Engineer: The target is a GLUG domain-containing protein from Natrialbaceae, possibly a single domain of it.

Target sequence: MGSDDGVEEIEDWHDLNAVRDEDPDIDEYVLITNLDEATAGYDEHVGNSDGGWLSIGNRPSGNATSAFNRTFDGNGHEIADLKIDRRWTSHVGMGLFSWNMGTIKNITVTNADITGQRNVGGLAGRNEEGEVLESSVCEANITGERTVGGLVGENRDGEVLESFTCAADITGETSVGGFVGRNTGEVLESCAGGDVTGEDQVGGFVGANAGGEVVRSWAAVDVIGDDTSGGFAGEQDAVVSSGYWDTEATGQTEGVGDGEGDRNVVGLSTDEMQGERAAENMNALDFEETWVTQADPDRFPVLQWLNDDNGKTDAT

Starting minibinder: MFKKYLKLNMSPIIDADEFEKSLTEDELDELYYFFGAIYESGKEPDEDEVKKKLLEVWDRVKER

Here is the predicted structure of the unmutated complex.
Amino acid sequence: MGSDDGVEEIEDWHDLNAVRDEDPDIDEYVLITNLDEATAGYDEHVGNSDGGWLSIGNRPSGNATSAFNRTFDGNGHEIADLKIDRRWTSHVGMGLFSWNMGTIKNITVTNADITGQRNVGGLAGRNEEGEVLESSVCEANITGERTVGGLVGENRDGEVLESFTCAADITGETSVGGFVGRNTGEVLESCAGGDVTGEDQVGGFVGANAGGEVVRSWAAVDVIGDDTSGGFAGEQDAVVSSGYWDTEATGQTEGVGDGEGDRNVVGLSTDEMQGERAAENMNALDFEETWVTQADPDRFPVLQWLNDDNGKTDAT
Amino acid sequence: MFKKYLKLNMSPIIDADEFEKSLTEDELDELYYFFGAIYESGKEPDEDEVKKKLLEVWDRVKER
Repeated sequence: MGSDDGVEEIEDWHDLNAVRDEDPDIDEYVLITNLDEATAGYDEHVGNSDGGWLSIGNRPSGNATSAFNRTFDGNGHEIADLKIDRRWTSHVGMGLFSWNMGTIKNITVTNADITGQRNVGGLAGRNEEGEVLESSVCEANITGERTVGGLVGENRDGEVLESFTCAADITGETSVGGFVGRNTGEVLESCAGGDVTGEDQVGGFVGANAGGEVVRSWAAVDVIGDDTSGGFAGEQDAVVSSGYWDTEATGQTEGVGDGEGDRNVVGLSTDEMQGERAAENMNALDFEETWVTQADPDRFPVLQWLNDDNGKTDAT
Repeated sequence: MFKKYLKLNMSPIIDADEFEKSLTEDELDELYYFFGAIYESGKEPDEDEVKKKLLEVWDRVKER
């Protein structure tokens, strides 16, 4: 029993699983509690399900109605303990959502173990012309082959705003980023923390920025790559406006590994990106309305919506 | 999975890695969906269908 105004409340894994049913009377789904392995329906839909969680909006079936095209409001709650192991599938991508064309907001995915092949992210495999707002992926192990990101695998002409990854361990082969694997849309006011390992097009924030724009974002991620790697972007063929990357955490000497579209990526020491001085050193970031520095000199800035007493960790 | 079929079917024409790198994201989607559907069916791929599919995609690649 959701609501009569086209809003459906989610309180367990059965309710979450039913989002994929595309009920024509529901425009918005709202999480009203945290979900984890102790929540009803976990064993059925995640723990004892073959391949684990079946991502919402999981594949084209000959028409575009198989994508998630509604609004999912996490309402400041967490979905924890996701497990996905679906290396061989016709799904668009892997994550809490496979293919998003709607709006996902205000949700944290934590303690996830996700393995896919193409378009793998903690929150969404592909964000296509959709929106992701004020959301995060933390303490996650995310593995794929091509187009792997901590939050979103592929941002295809979509918008991702004020979101972050923290303590995320990202592993792939090609187009691997701490935040997003491949971007042709807009990513704004976001950050990445954790570890990224790959072979080609490996970046602390974005694997391949192949179109679109990444704006006022930063990465403090351990980056291990072979041929093409950078502290911020593995390959940059489009626009970055005010990207910052931690030269010490990433272990990289260049912010961008390859590409001809490099714009504004600035390498900073960890100390320069932490504490109250972060505002002076990352001065393109909006510390009046979007970010807030920490008095603790060993902490990175956090997004203001996070600091509104929800108790969540910072990006690193 | 699908990389071995690239090597078997495309190496007489083009290096499999070069072929893969020449694909657009939509063409990659097309091939991933094709092989993913076969895997989900539980059946072994029909070698003639695989070859036909790869050559159809190659026809688009070589024309650009």

What is the site like?

Analyst: It is mostly loops. Binder helix 3 places Glu25, Asp26 and Asp29 against a cluster of target arginines (Arg118, Arg126, Arg146, Arg156, Arg182), then runs toward target Trp88 and Ser90. Every structure and outcome here is computed, not measured. Each design modifies the best so far, called the template.

Engineer: What do E20W and Y33F do?

Analyst: They are predicted to improve binding and enter the template. Binder Glu20 has no steady contact, whereas Trp20 lies against target Glu145, Arg146 and Thr174, hydrogen bonding to the latter two. Binder Phe33 keeps target Ser90 but loses Pro60 and Val92. The large indole may supply the gain, though neither replacement is isolated.

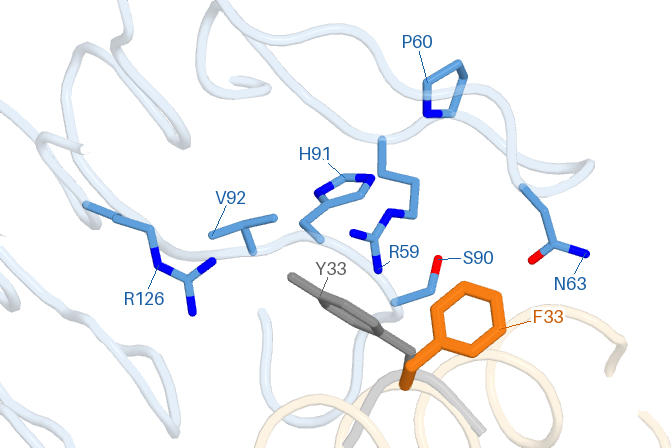
Y33F is shown with the old side chain gray, the new one orange, and target residues including Pro60, Ser90 and Val92 blue. Here and below, any dashes link polar atoms that lie close in one sampled model; the text follows the consensus of the predictions, so the two can differ.

Engineer: And F33L with Y39S?

Analyst: That design is predicted to bind worse, with no reliable pose. Binder Phe33 rests on target Ser90 and Tyr39 on target Trp88, so removing both rings probably costs packing surface.

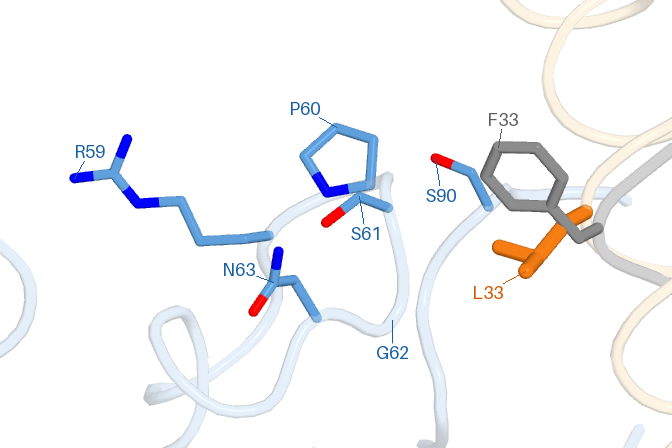
F33L is shown near target Pro60 and Ser90.

Engineer: How about F2W and L28E?

Analyst: The pair is computed to be unfavorable, and its placement is uncertain. Binder Phe2 touches target Trp88, while Leu28 lies against target Arg118 and Arg146. Tryptophan may be too bulky, or glutamate may pack poorly there despite its complementary charge.

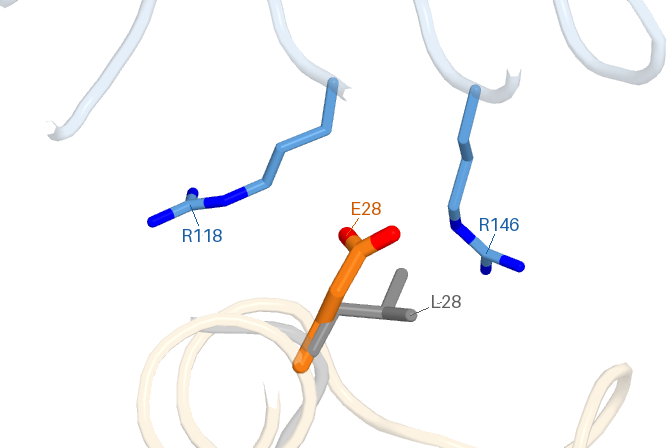
L28E is shown with target Arg118 and Arg146.

Engineer: What about L28Y with D29S?

Analyst: These are predicted to impair binding greatly, leaving no dependable pose. Serine cannot reproduce binder Asp29's salt bridges to target Arg118, Arg126 and Arg156, and tyrosine may crowd the space that Leu28 fills.

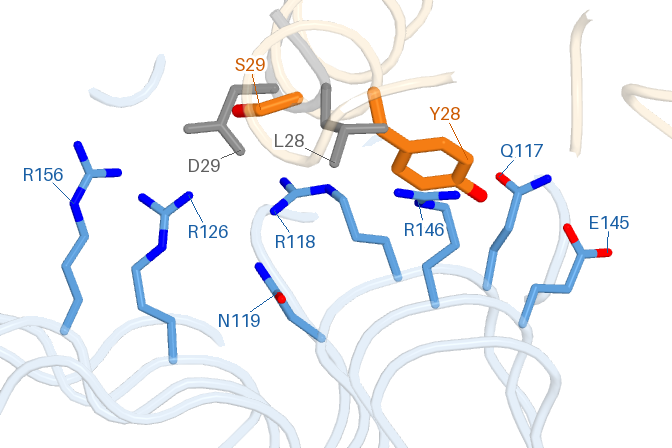
L28Y and D29S appear among target Arg118, Arg126, Arg146 and Arg156.

Engineer: And F2H with E40N?

Analyst: This design is predicted to bind far worse and cannot be placed confidently. Binder Glu40 hydrogen bonds to target Thr89 and Ser90, which the shorter asparagine may not reach. Histidine also offers target Trp88 a more polar partner than phenylalanine.

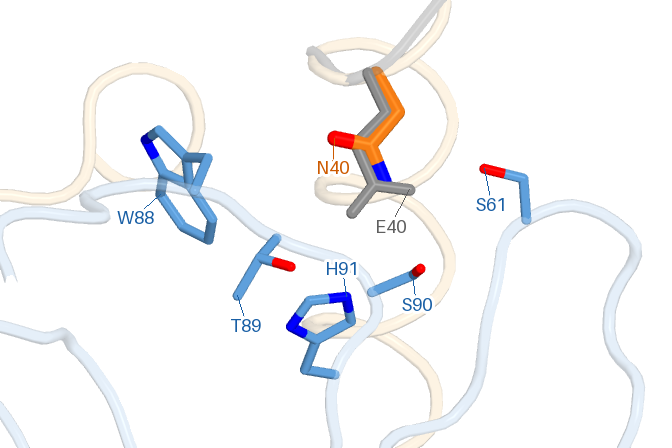
E40N is laid onto the template's pose near target Thr89 and Ser90.

Engineer: What happens with F2V, E25T, D26L and Y32N?

Analyst: Together they are computed to be strongly unfavorable, without a trustworthy pose. Likely losses are binder Glu25's salt bridges to target Arg118 and Arg182, and the packing of binder Phe2 and Tyr32 on target Trp88. Binder Asp26 has no steady contact in this template.

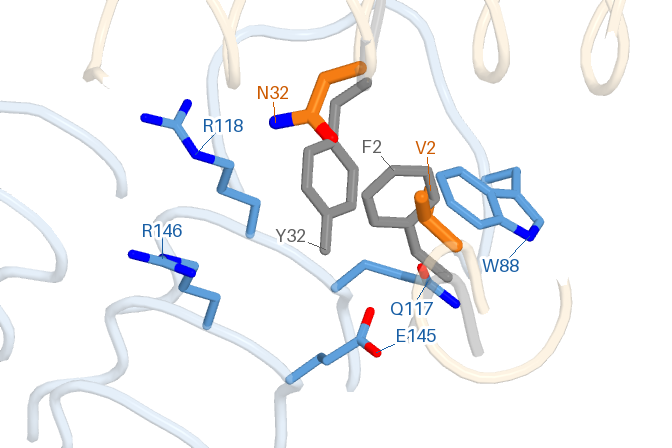
Y32N and F2V are laid onto the template's pose near target Trp88, Arg118 and Glu145.

Engineer: How do D29G and F35M fare?

Analyst: They are predicted to impair binding, and the pose is unresolved. Glycine removes the carboxylate facing the target arginines and may loosen the helix. Binder Phe35's contact with target Trp88 could also change.

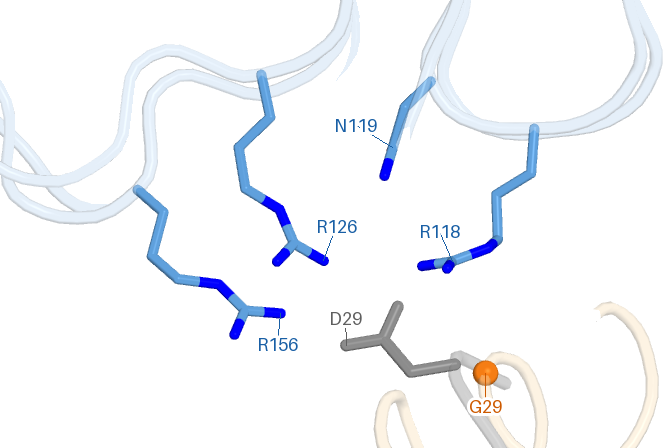
D29G is shown with target Arg118, Arg126 and Arg156.

Engineer: What about F2L with L28A?

Analyst: This design is predicted to bind far better and becomes the template. Binder Leu2 preserves the packing on target Trp88 and the backbone hydrogen bond to Glu145. Binder Ala28 gives up target Arg118 but still touches Arg146. New backbone hydrogen bonds join binder Met1 to target Gln117 and binder Leu23 to target Arg146, and binder Glu25 no longer sits near the like charge of target Glu154. Smaller side chains may let the binder settle more snugly.

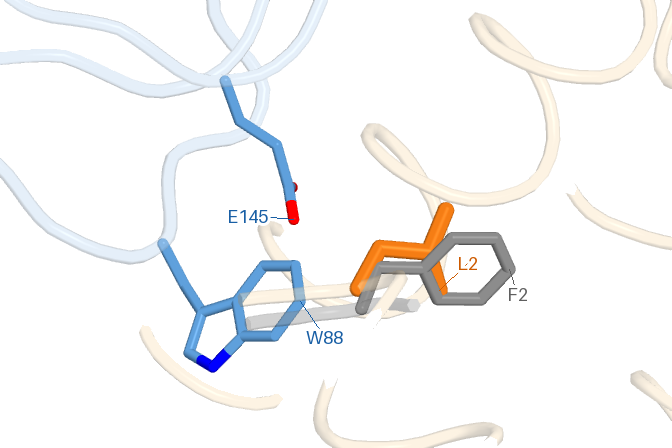
F2L is shown beside target Trp88 and Glu145.

Engineer: And K3L, F35M, A37K and V50I?

Analyst: The set is computed to be favorable, and all four join the template. Binder Leu3 loses lysine's salt bridges to target Glu173 and Glu199 but retains the backbone bond to Glu145. Binder Met35 still meets target Trp88, Lys37 rests on target Ser90 where alanine only grazes it, and position 50 stays without steady contact. A few contacts disappear elsewhere, so the gain has no clear explanation. Methionine's acceptance here suggests that D29G is the trouble in the earlier pairing.

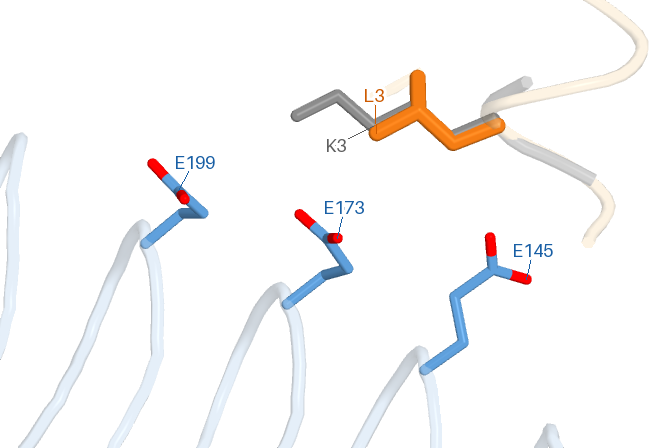
K3L is shown with target Glu145, Glu173 and Glu199.

Engineer: How about L3E, D29N, Y39F and E40A?

Analyst: That design is predicted to bind far worse, with no settled pose. Asparagine resembles binder Asp29 in shape but lacks the charge that pairs with target Arg118, Arg126 and Arg156. Alanine cannot make binder Glu40's hydrogen bonds to target Ser90, and binder Glu3 may repel target Glu173 and Glu199. Binder Tyr39, beside target Trp88, loses only its hydroxyl. The blame cannot be divided among the four.

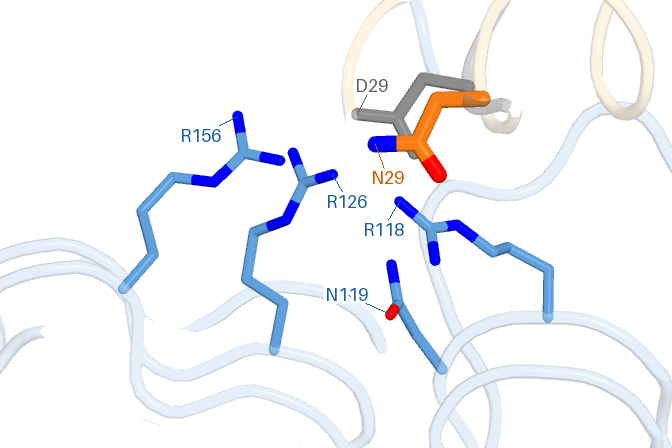
D29N is laid onto the template's pose near target Arg118, Arg126 and Arg156.

Engineer: What do M1K, L3R, K21D and E40N do?

Analyst: They are predicted to impair binding. Binder Lys1 and Arg3 gain salt bridges to target Glu173 and Glu199, but methionine's packing on target Arg87, Trp88 and Gln117 is gone. Binder Asp21 trades a bridge to target Asp227 for a like charge near Asp200. Binder Asn40 bonds to target Trp88's backbone instead of holding Thr89 and Ser90. The new bridges apparently cannot cover these losses.

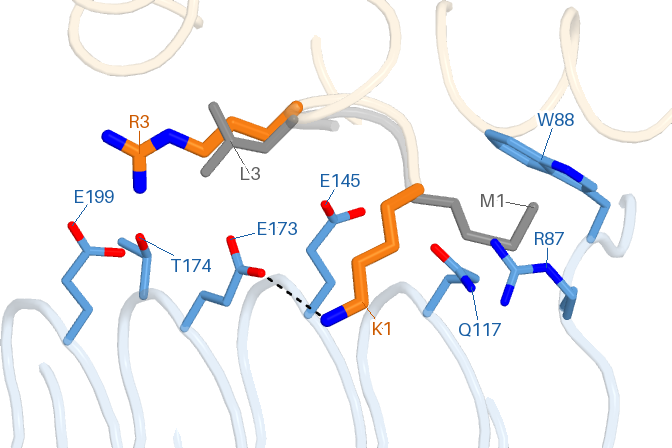
M1K and L3R are shown with target Trp88, Glu145, Glu173 and Glu199.

Engineer: And M1E with E25R?

Analyst: These replacements are computed to be highly unfavorable, and the binder's placement is uncertain. Binder Glu25 forms salt bridges with target Arg118, Arg146 and Arg182, so reversing its charge probably turns attraction into repulsion. Glutamate may also be a poor substitute for binder Met1 against target Trp88.

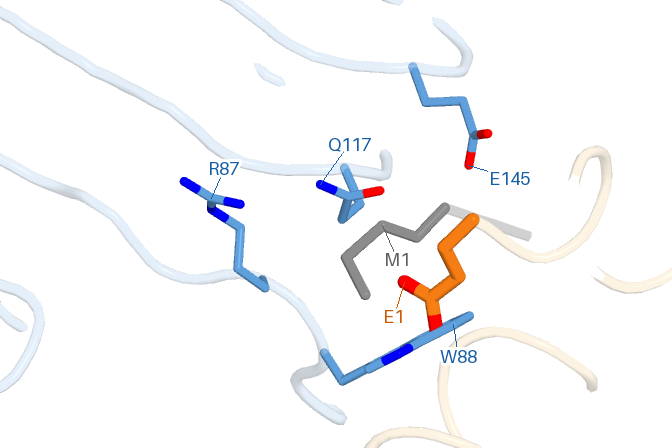
M1E is laid onto the template's pose near target Arg87, Trp88, Gln117 and Glu145.

Engineer: What happens with L6V, E25H, Y32E and F33Y?

Analyst: The design is predicted to bind much worse. Binder His25 hydrogen bonds to target Arg146 and Glu154 but forfeits glutamate's salt bridges. Binder Glu32 gains a bridge to target Arg146 while losing tyrosine's packing on target Gln117 and hydrogen bond to Glu145. Binder Tyr33 keeps target Ser90 but not Pro60, and position 6 has no steady contact either way. Binder Met1 also lets go of target Arg87 and Gln117. The lost charge at position 25 is a plausible cause.

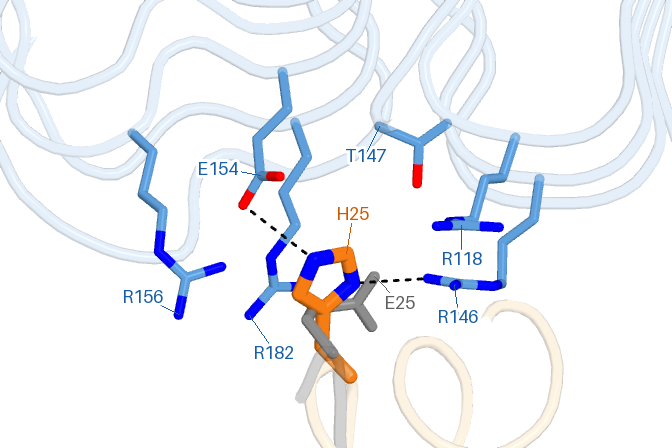
E25H is shown among target Arg118, Arg146, Glu154 and Arg182.

Engineer: How do E25L and D29S fare?

Analyst: They are predicted to impair binding severely, and no reliable pose emerges. Between them, binder Glu25 and Asp29 pair with the whole target arginine cluster. Neutral side chains probably leave much of that positive charge without a partner.

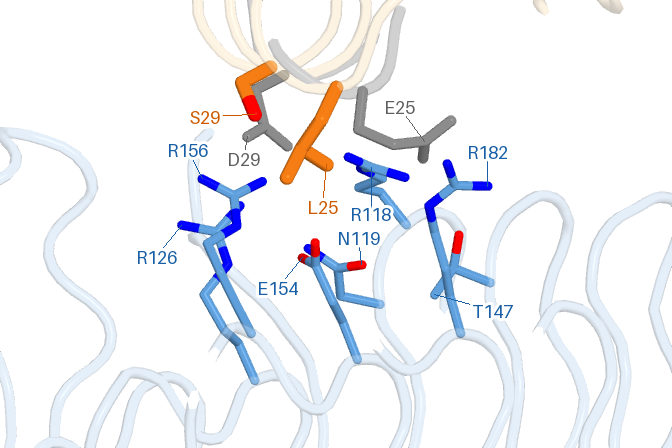
E25L and D29S are laid onto the template's pose among target Arg118, Arg126, Arg156 and Arg182.

Engineer: What about Y32Q with G36Y?

Analyst: This pair is computed to be strongly unfavorable, with the pose in doubt. Glutamine lacks the ring that binder Tyr32 lays against target Gln117, Arg118 and Arg146. Binder Gly36 already brushes target Trp88, Thr89 and Ser90 without a side chain, so a tyrosine probably has no room.

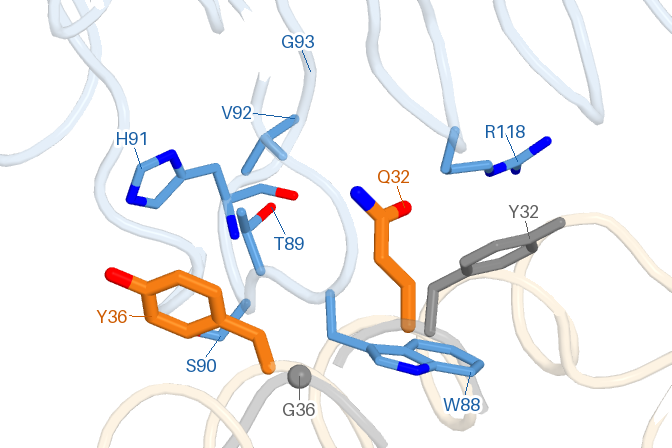
Y32Q and G36Y are laid onto the template's pose near target Trp88, Thr89, Ser90 and Arg118.

Engineer: And Y32W with Y39F?

Analyst: That design is predicted to bind far worse. Binder Phe39 still meets target Trp88. Binder Trp32 keeps target Arg118 and Arg146 but loses Gln117 and the hydrogen bond to Glu145. Elsewhere, binder Glu25 loses its bridge to target Arg182 and nears the like charge of target Glu154. The larger ring may shift the binder, although either missing hydroxyl could matter.

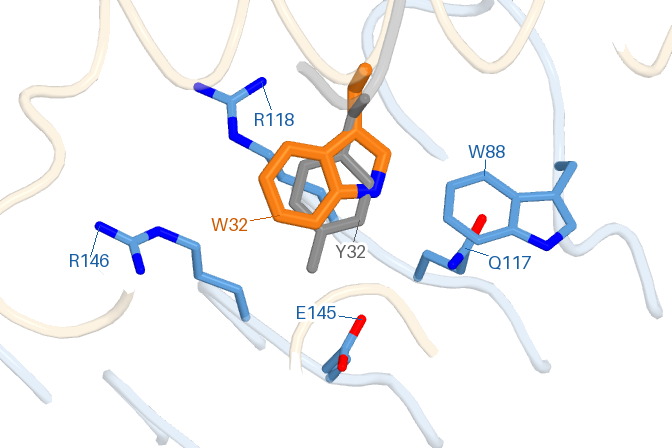
Y32W is shown with target Gln117, Arg118, Glu145 and Arg146.

Engineer: What do L23F and A28L do?

Analyst: They are predicted to impair binding greatly. Binder Phe23 loses leucine's backbone hydrogen bond to target Arg146, while binder Leu28 touches that arginine just as alanine does. Binder Trp20 loses its hydrogen bonds to target Arg146 and Thr174, and binder Met1 its bond to target Gln117. The added bulk may hold the binder away from these loops.

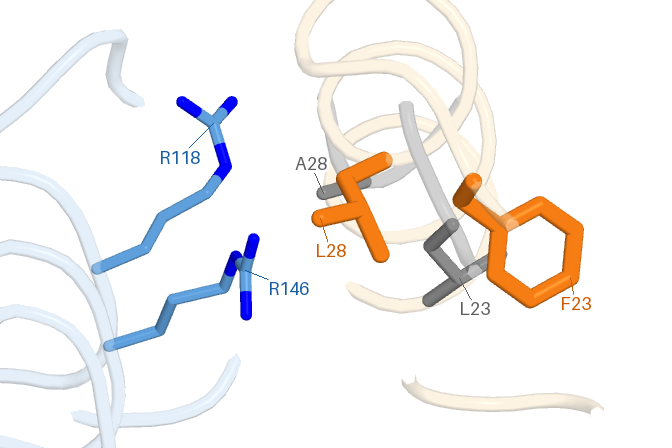
A28L and L23F are shown beside target Arg118 and Arg146.

Engineer: Which design is best overall?

Analyst: It is the template carrying F2L, K3L, E20W, L28A, Y33F, F35M, A37K and V50I. It is predicted to bind far better than the start, with a confidently modelled interface.

Final sequence: MLLKYLKLNMSPIIDADEFWKSLTEDEADELYFFMGKIYESGKEPDEDEIKKKLLEVWDRVKER

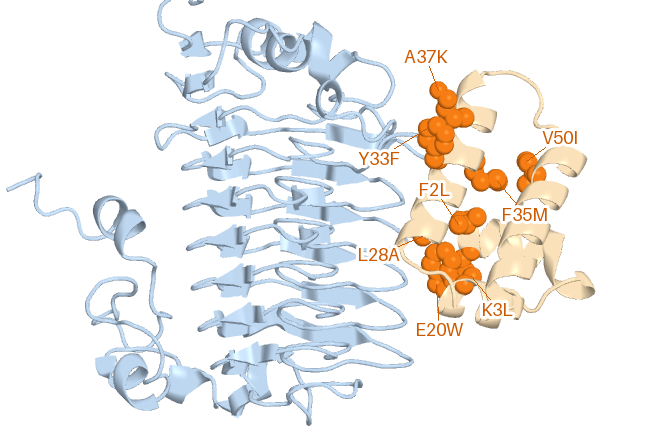
The whole final complex is shown with the target pale blue, the binder pale orange, and the side chains that differ from the start as orange spheres.

Engineer: What does this target want from a binder?

Analyst: The predictions favor acidic side chains at binder positions 25 and 29, facing the target arginines. Around target Glu145 and Arg146, they favor binder Trp20, Tyr32 and a small Ala28. Target Trp88 is best covered by the largely nonpolar binder Met1, Leu2, Met35 and Tyr39, while binder Phe33 rests on target Ser90 and binder Glu40 hydrogen bonds to it.

They disfavor removing or reversing the charge at 25 or 29, adding bulk at 23, 28 or 36, charging position 1, replacing binder Tyr32, and shortening binder Glu40. Because every design combines replacements, each of these preferences is an inference.